# A nanobody against a DUF5615 domain-containing protein

The binder covers a surface made of two helices, a short strand and the loop that follows it, where exposed leucines and alanines lie among charged side chains. This surface belongs to a DUF5615 domain-containing protein from Betaproteobacteria. All structures and binding effects here are inferred by computation, not observed.

Target sequence: MAALLLDENLPRSTADALARAGHDVLHIAQAEAAAEDRRVLALARASGRVLVTFDADFGDLVYRRGEPVPPAILYLRLHPIDGAVAAALVLQALDEPVQGQFVVCTREGLRRRALPPQP

Starting nanobody: QVQLQESGGGLVMTGGSLRLSCAVSGRTLNTIEFAWFRQAPGKEREFVSGMVSSNDATYSADSVKDRFTISRDKTKNTVYLQMNSLKPEDTAVYYCAAMGGTRYTRDNPDPGDNYWGQGTQVTVSS

Modelled complex:
Amino acid sequence: MAALLLDENLPRSTADALARAGHDVLHIAQAEAAAEDRRVLALARASGRVLVTFDADFGDLVYRRGEPVPPAILYLRLHPIDGAVAAALVLQALDEPVQGQFVVCTREGLRRRALPPQP
Amino acid sequence: QVQLQESGGGLVMTGGSLRLSCAVSGRTLNTIEFAWFRQAPGKEREFVSGMVSSNDATYSADSVKDRFTISRDKTKNTVYLQMNSLKPEDTAVYYCAAMGGTRYTRDNPDPGDNYWGQGTQVTVSS
């Protein structure tokens, strides 16, 4: 059981599949303006949720720009996008504890990195 | 439906303070975040401060960090933005927002929408 925050770009079918698997899923509503990545990151951190995203920019925010981190980030590199495959990758990543990790999830496998230490 | 009404804007000198209020009414069941945004003339609307609706944890944009504080009084259904050490760059229309999210459950996901107030003008003079 993990508490997840899915950004607005993930398919609803992904959110539904993860919830049916027993996870606590919050899916951000589509905003009229593009959601700021810093706001999404802050929301995930403040709500204590693992961020699930297709957006590579979150890595830049936490590793290069030093933004405070959520419990974990699951970055899905999935081309083409497929909601069922996305859900399967998230479930695969969650087979082991993700706390403190940035996990790059692809069809070829998962790569796990420690998130930057917090001050 | 969520309805939001801002108040408390006005004219203030550089270095001064203002407290914005946002009266919240309606059904906030699907609101995951209360937030303040602002829009200066000719610029895009930008995020100012936010609060997680479930636990009241807060966060702010770097440009206003340590000067602005978002808070809530649940008994009055009111969200506040305390603005201190105001600068001319803070001049904008300030919007209160109830940001939505879909909380997926095994039974029935409830869709969430974003709701916005009409805005209140803050003008900071030199």
């Amino acid at each position: 059981m993990a508490a997840l925050l899915l950004d607005e770009n993930l398919p609803r079918s992904t959110a539904d599949a993860l919830a049916r698997a027993g996870h606590d899923v919050l899916h951000i509503a589509q905003a009229e303006a593009a959601a700021e990545d810093r706001r999404v990151l802050a929301l995930a951190r403040a709500s204590g949720r693992v961020l699930v995203t297709f957006d590579a920019d979150f890595g830049d925010l936490v590793y290069r720009r030093g933004e405070p981190v959520p419990p974990a980030i699951l970055y899905l590199r999935l081309h083409p996008i497929d909601g069922a495959v996305a859900a399967a990758l998230v479930l695969q990543a969650l087979d082991e504890p993700v706390q403190g990790q940035f996990v790059v999830c692809t069809r070829e496998g998962l790569r796990r990195r420690a998130l930057p230490p917090q001050p | 439906q969520v309805q939001l009404q801002e108040s408390g804007g006005g004219l203030v000198m550089t270095g001064g303070s203002l407290r914005l209020s946002c009266a919240v009414s309606g059904r906030t069941l699907n609101t995951i975040e209360f937030a303040w945004f602002r829009q200066a003339p000719g610029k895009e609307r930008e995020f100012v401060s936010g609060m997680v609706s479930s636990n009241d944890a807060t966060y702010s944009a770097d440009s206003v960090k340590d000067r602005f504080t978002i808070s809530r009084d649940k008994t009055k259904n009111t969200v506040y933005l305390q603005m201190n050490s105001l600068k001319p760059e803070d001049t904008a229309v300030y919007y209160c927002a109830a940001m939505g999210g879909t909380r997926y459950t095994r039974d029935n996901p409830d869709p969430g929408d974003n709701y916005w107030g009409q805005g209140t003008q803050v003008t900071v003079s030199s």

Numbering runs sequentially along each chain, not by an antibody scheme. Each round alters the parent sequence, the best design so far.

## CDR2 and the edge of CDR3

Relative to the parent sequence, arginine in place of Tyr59 makes the nanobody a much poorer predicted binder. The tyrosine, in CDR2, lies against target Ala42, Leu43 and Ala46, whereas the variant finds no reliable pose. A charged group probably suits this nonpolar patch badly.

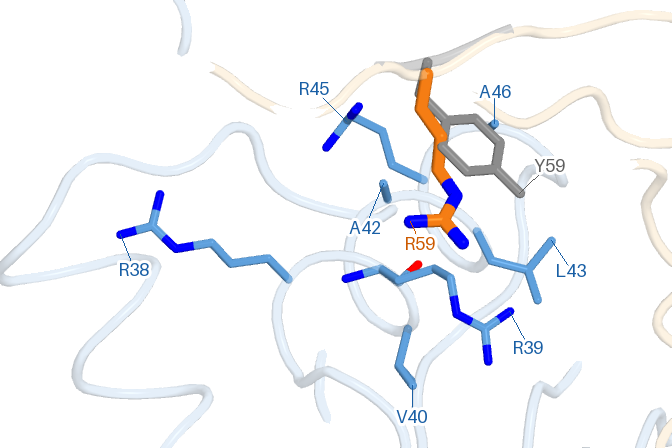
Arginine in place of Tyr59, overlaid on the parent pose near target Ala42, Leu43 and Ala46, with the old side chain gray, the new orange and target residues blue. Here and below, any dashes link polar atoms that lie close in one sampled model; some don't hold up in repeat predictions, and the text doesn't count them.

It seems that glycine in place of Arg106, with phenylalanine in place of Asn114, is unfavorable to predicted binding. In CDR3, position 106 loses its light touch on target Ala19, Arg20 and Gly22. Position 114 goes from grazing the target's loop to resting on its Ala31. Neither swap can be blamed individually.

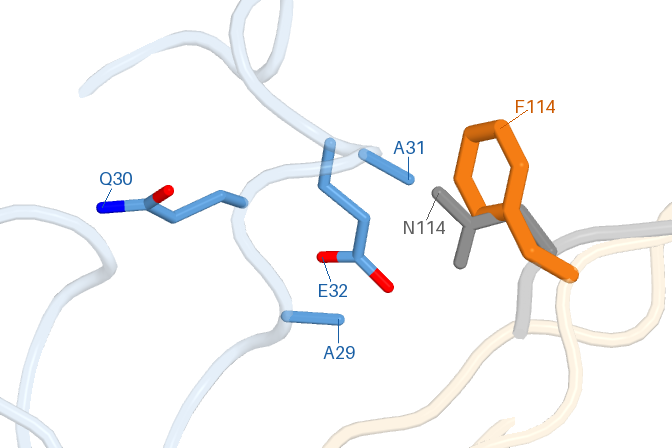
Phenylalanine in place of Asn114, beside target Ala29 through Glu32.

Consider glycine in place of Ala57, which tends to leave modelled binding alone. The CDR2 alanine sits against target Ala46, which glycine only brushes, so that methyl group apparently contributes little. The parent sequence keeps alanine.

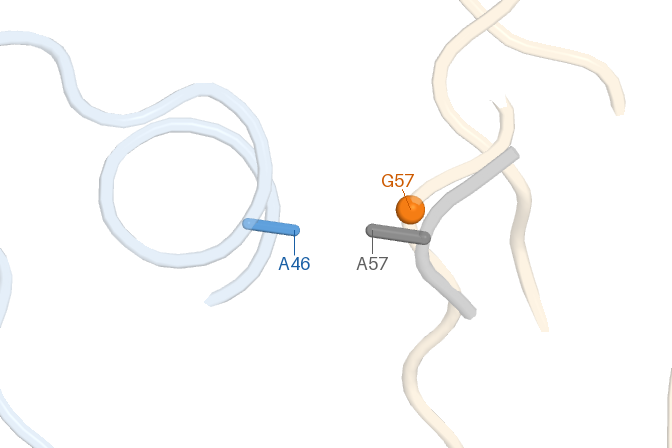
Glycine in place of Ala57, beside target Ala46.

## Charged contacts and their neighbors

The expected effect on affinity of valine in place of Glu33 is strongly detrimental. This CDR1 glutamate forms a salt bridge with target Arg39. Valine cannot pair with that charge, which may explain why the variant has no dependable pose.

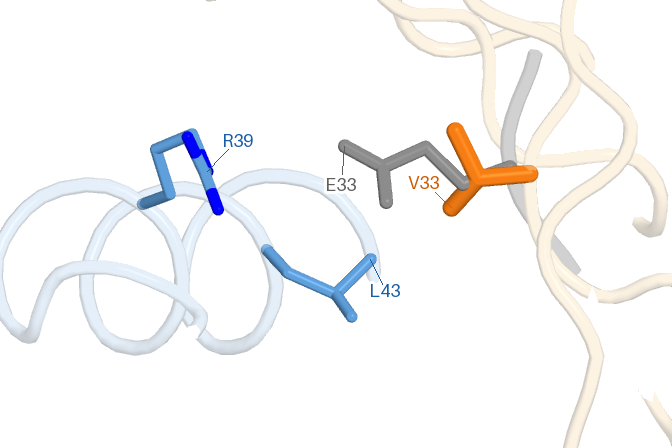
Valine in place of Glu33, near target Arg39 and Leu43.

Predicted affinity after glutamate in place of Pro111 is improved. The CDR3 proline makes no lasting contact, while glutamate forms a salt bridge with target Arg12. The gain could come from this pairing or from freeing the backbone of proline's constraint. Glu111 joins the parent sequence.

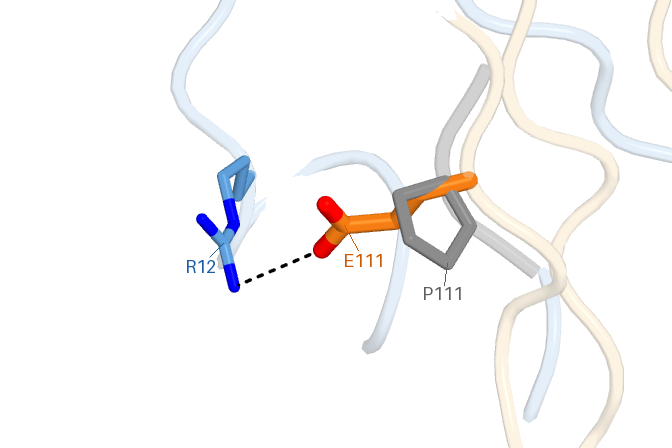
Glutamate in place of Pro111, beside target Arg12.

Against this new parent, threonine in place of Ile32, with glutamine in place of Val52, makes a far poorer binder in the model. In CDR1, position 32 keeps target Leu26 and adds Leu43. In CDR2, position 52 shifts from target Ala46 and Ser47 to Leu43 and Ala46. Binder Ala57 and Tyr59 both lose target Ala46, and Tyr59 also loses Leu43. The longer glutamine may displace its neighbors, though neither swap is tested alone.

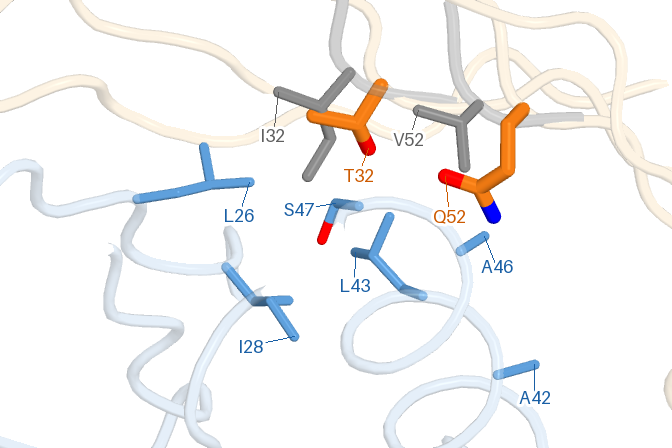
Threonine in place of Ile32 and glutamine in place of Val52, near target Leu26, Leu43, Ala46 and Ser47.

Glycine in place of Arg103, when put into the parent sequence, seems highly unfavorable to predicted binding. This CDR3 arginine pairs with target Asp24, despite the like charge of target Arg49 nearby. With glycine, no convincing pose emerges, perhaps because the salt bridge is gone or the loop is too flexible.

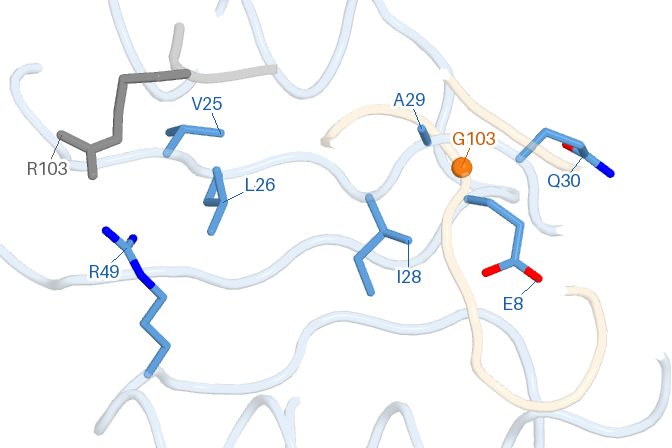
Glycine in place of Arg103, overlaid on the parent pose near target Val25, Leu26 and Arg49.

## The helix face and the strand

Take phenylalanine in place of Tyr59 together with valine in place of Gly101, a pair that tends to improve modelled binding. Having shed the hydroxyl, the ring still covers target Ala42 and Leu43 but trades Ala46 for Arg39. In CDR3, valine settles against target Leu26, His27 and Ile28, where glycine only skimmed the surface. Binder Glu33 also gains contact with target Leu43. Better nonpolar packing is a plausible cause, though the credit cannot be divided. Both swaps carry forward.

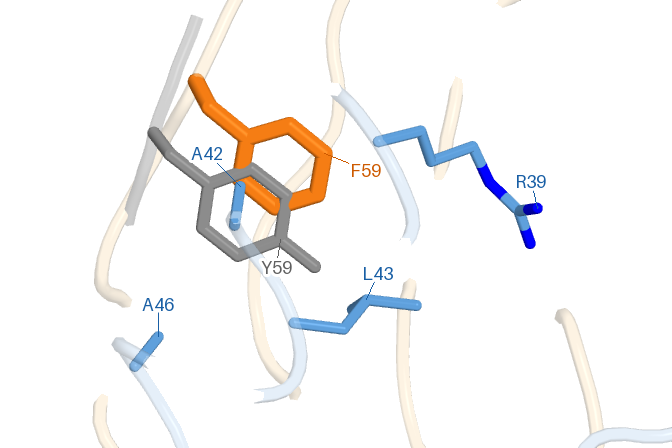
Phenylalanine in place of Tyr59, beside target Arg39, Ala42, Leu43 and Ala46.

For aspartate in place of Glu33 with alanine in place of Val101, the expected effect on affinity is beneficial. The shorter acid keeps both the salt bridge with target Arg39 and the contact with Leu43, while alanine retains only target Ile28. Binder Arg45, in the framework, gains a backbone hydrogen bond with target Ala34, and binder Met99 meets target Ala31. Binder Asp62 loses its salt bridge with target Arg38. Together, the smaller side chains may let the nanobody seat differently. Both enter the parent sequence.

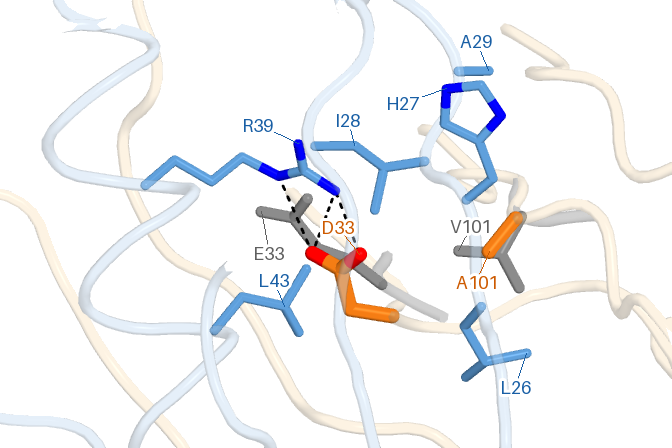
Aspartate in place of Glu33 and alanine in place of Val101, near target Leu26 through Ala29, Arg39 and Leu43.

## Along CDR3

Computed affinity after asparagine in place of Tyr104 and tyrosine in place of Arg106 is sharply reduced. Tyr104 lies across target Arg12, Ala15, Asp16, Val25 and His27, hydrogen-bonding to Arg12 and, backbone to backbone, to Val25. Arg106 makes a backbone hydrogen bond to target Arg20. The variant has no reliable pose, and either swap could be responsible.

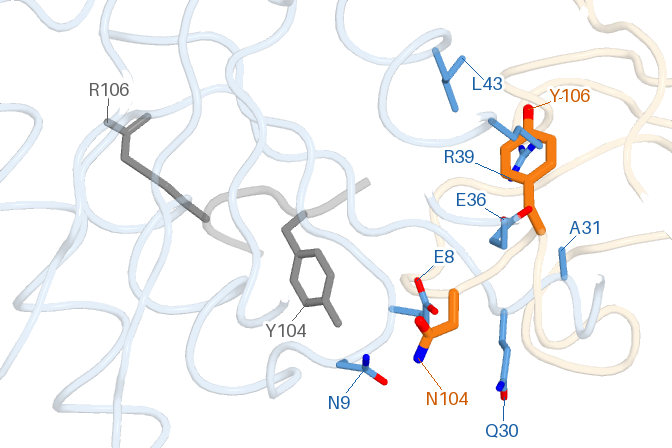
Asparagine in place of Tyr104 and tyrosine in place of Arg106, overlaid on the parent pose, with target Glu8, Asn9, Gln30 and Arg39 among the residues drawn.

Compared with the parent sequence, leucine in place of Arg106 gives a much weaker predicted binder. No trustworthy pose remains. Leucine could in principle make the same backbone bond to target Arg20, so the contacts do not explain this loss.

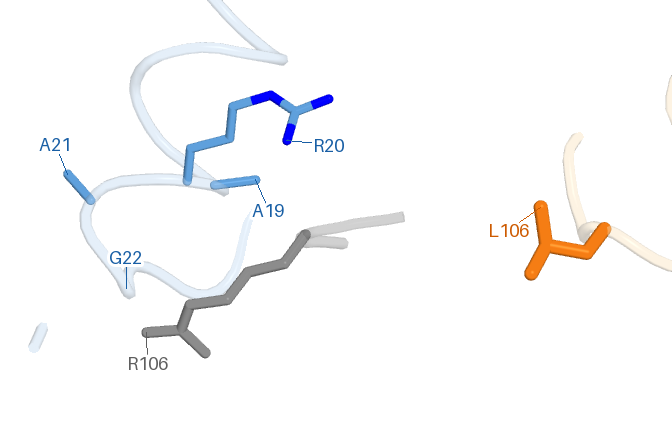
Leucine in place of Arg106, overlaid on the parent pose near target Ala19 through Gly22.

Tyrosine in place of Glu111 appears inconsequential for modelled binding. The salt bridge with target Arg12 disappears, as does binder Tyr104's hydrogen bond to it, and the new ring finds no steady partner. The bridge thus looks dispensable here, hinting that the earlier gain owes something to removing proline. Glu111 stays.

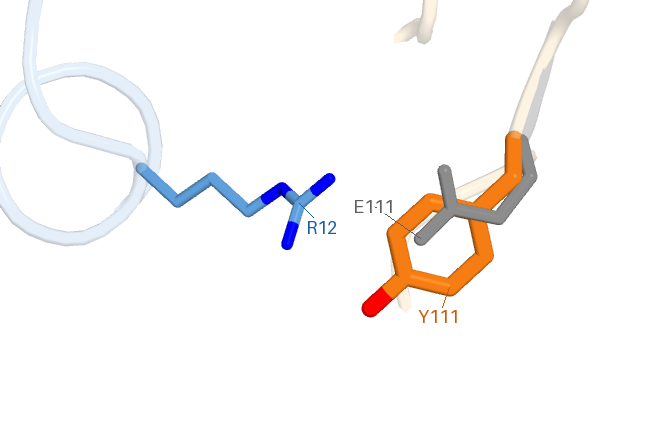
Tyrosine in place of Glu111, near target Arg12.

Consider glutamine in place of Ala101 with methionine in place of Tyr104, which tends to worsen predicted binding greatly. Alanine rests on target Ile28 and tyrosine spans helix and strand, but the variant cannot be placed with confidence. Crowding at 101, loss of the ring, or both may be at work.

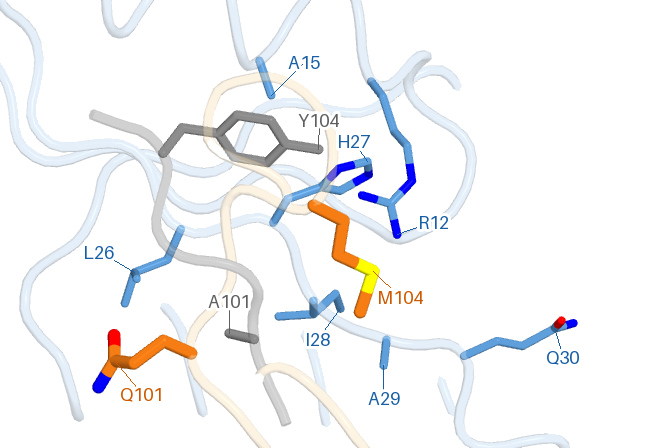
Glutamine in place of Ala101 and methionine in place of Tyr104, overlaid on the parent pose near target Arg12, Ala15, His27 and Ile28.

The expected effect on affinity of glutamine in place of Met99 is severely detrimental. Methionine lies against target Ala31 and Arg39, while the glutamine variant lacks a credible pose. The two are similar in length, so the polar amide is the likely problem.

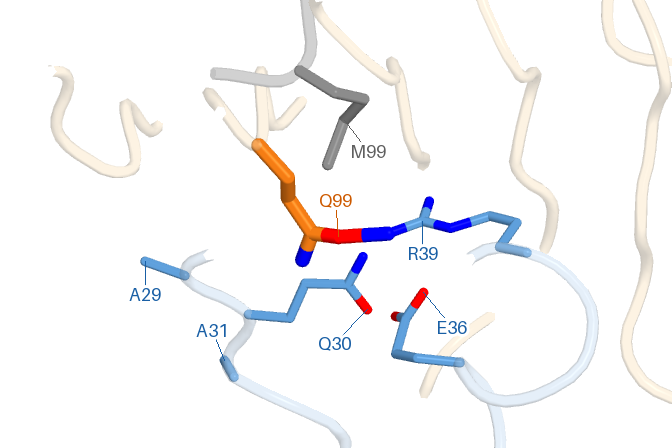
Glutamine in place of Met99, near target Ala31, Glu36 and Arg39.

Predicted affinity after glutamine in place of Tyr104 is greatly reduced. Again no dependable pose forms, and this time the swap stands alone. Like asparagine and methionine, glutamine presumably cannot reproduce the ring's broad coverage of target Arg12, Ala15, Asp16, Val25 and His27.

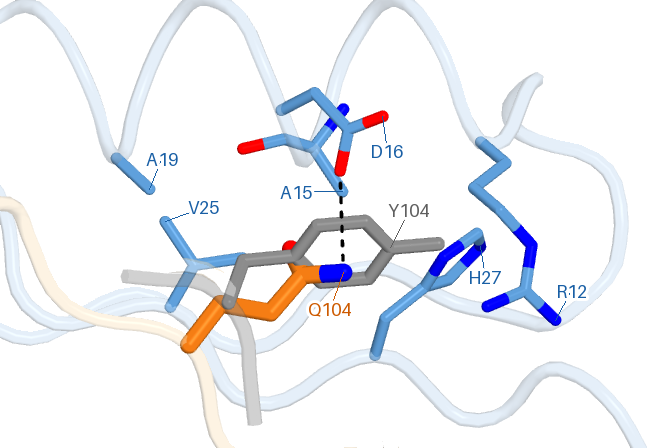
Glutamine in place of Tyr104, near target Arg12, Ala15, Asp16, Val25 and His27.

## What this surface asks of a binder

The best design carries Asp33, Phe59, Ala101 and Glu111. It has a confidently modelled interface and is predicted to bind far better than the starting nanobody.

Final nanobody: QVQLQESGGGLVMTGGSLRLSCAVSGRTLNTIDFAWFRQAPGKEREFVSGMVSSNDATFSADSVKDRFTISRDKTKNTVYLQMNSLKPEDTAVYYCAAMGATRYTRDNPDEGDNYWGQGTQVTVSS

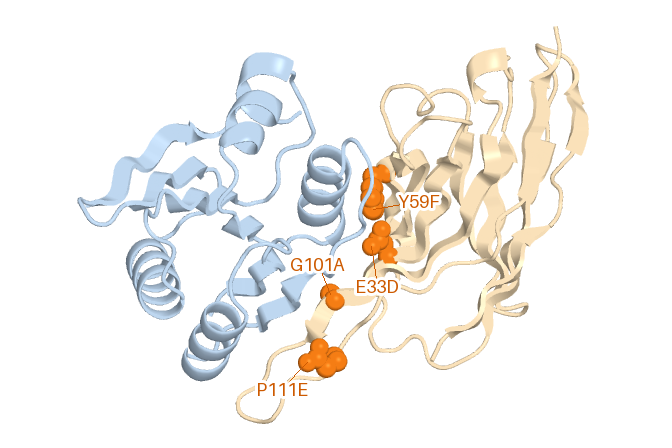
The whole final complex, with the target pale blue, the binder pale orange and side chains that differ from the start as orange spheres.

The predictions favor an acid at binder position 33 facing target Arg39, an aromatic ring at 59 over target Ala42, Leu43 and Ala46, and nonpolar residues at 32 and 52 nearby. In CDR3, where binder Gly100, Thr102 and Tyr104 form backbone bonds with the target's strand and loop, they favor methionine at 99, a small nonpolar residue at 101 and tyrosine at 104. Arginine is preferred at 103 and 106, although the final model no longer shows binder Arg103 paired with target Asp24.

Binder position 57 tolerates glycine, and 111 accepts glutamate or tyrosine. The predictions argue against removing the acid at 33, stripping the ring from 104, and putting charged or polar groups into the nonpolar contacts at 59 and 99.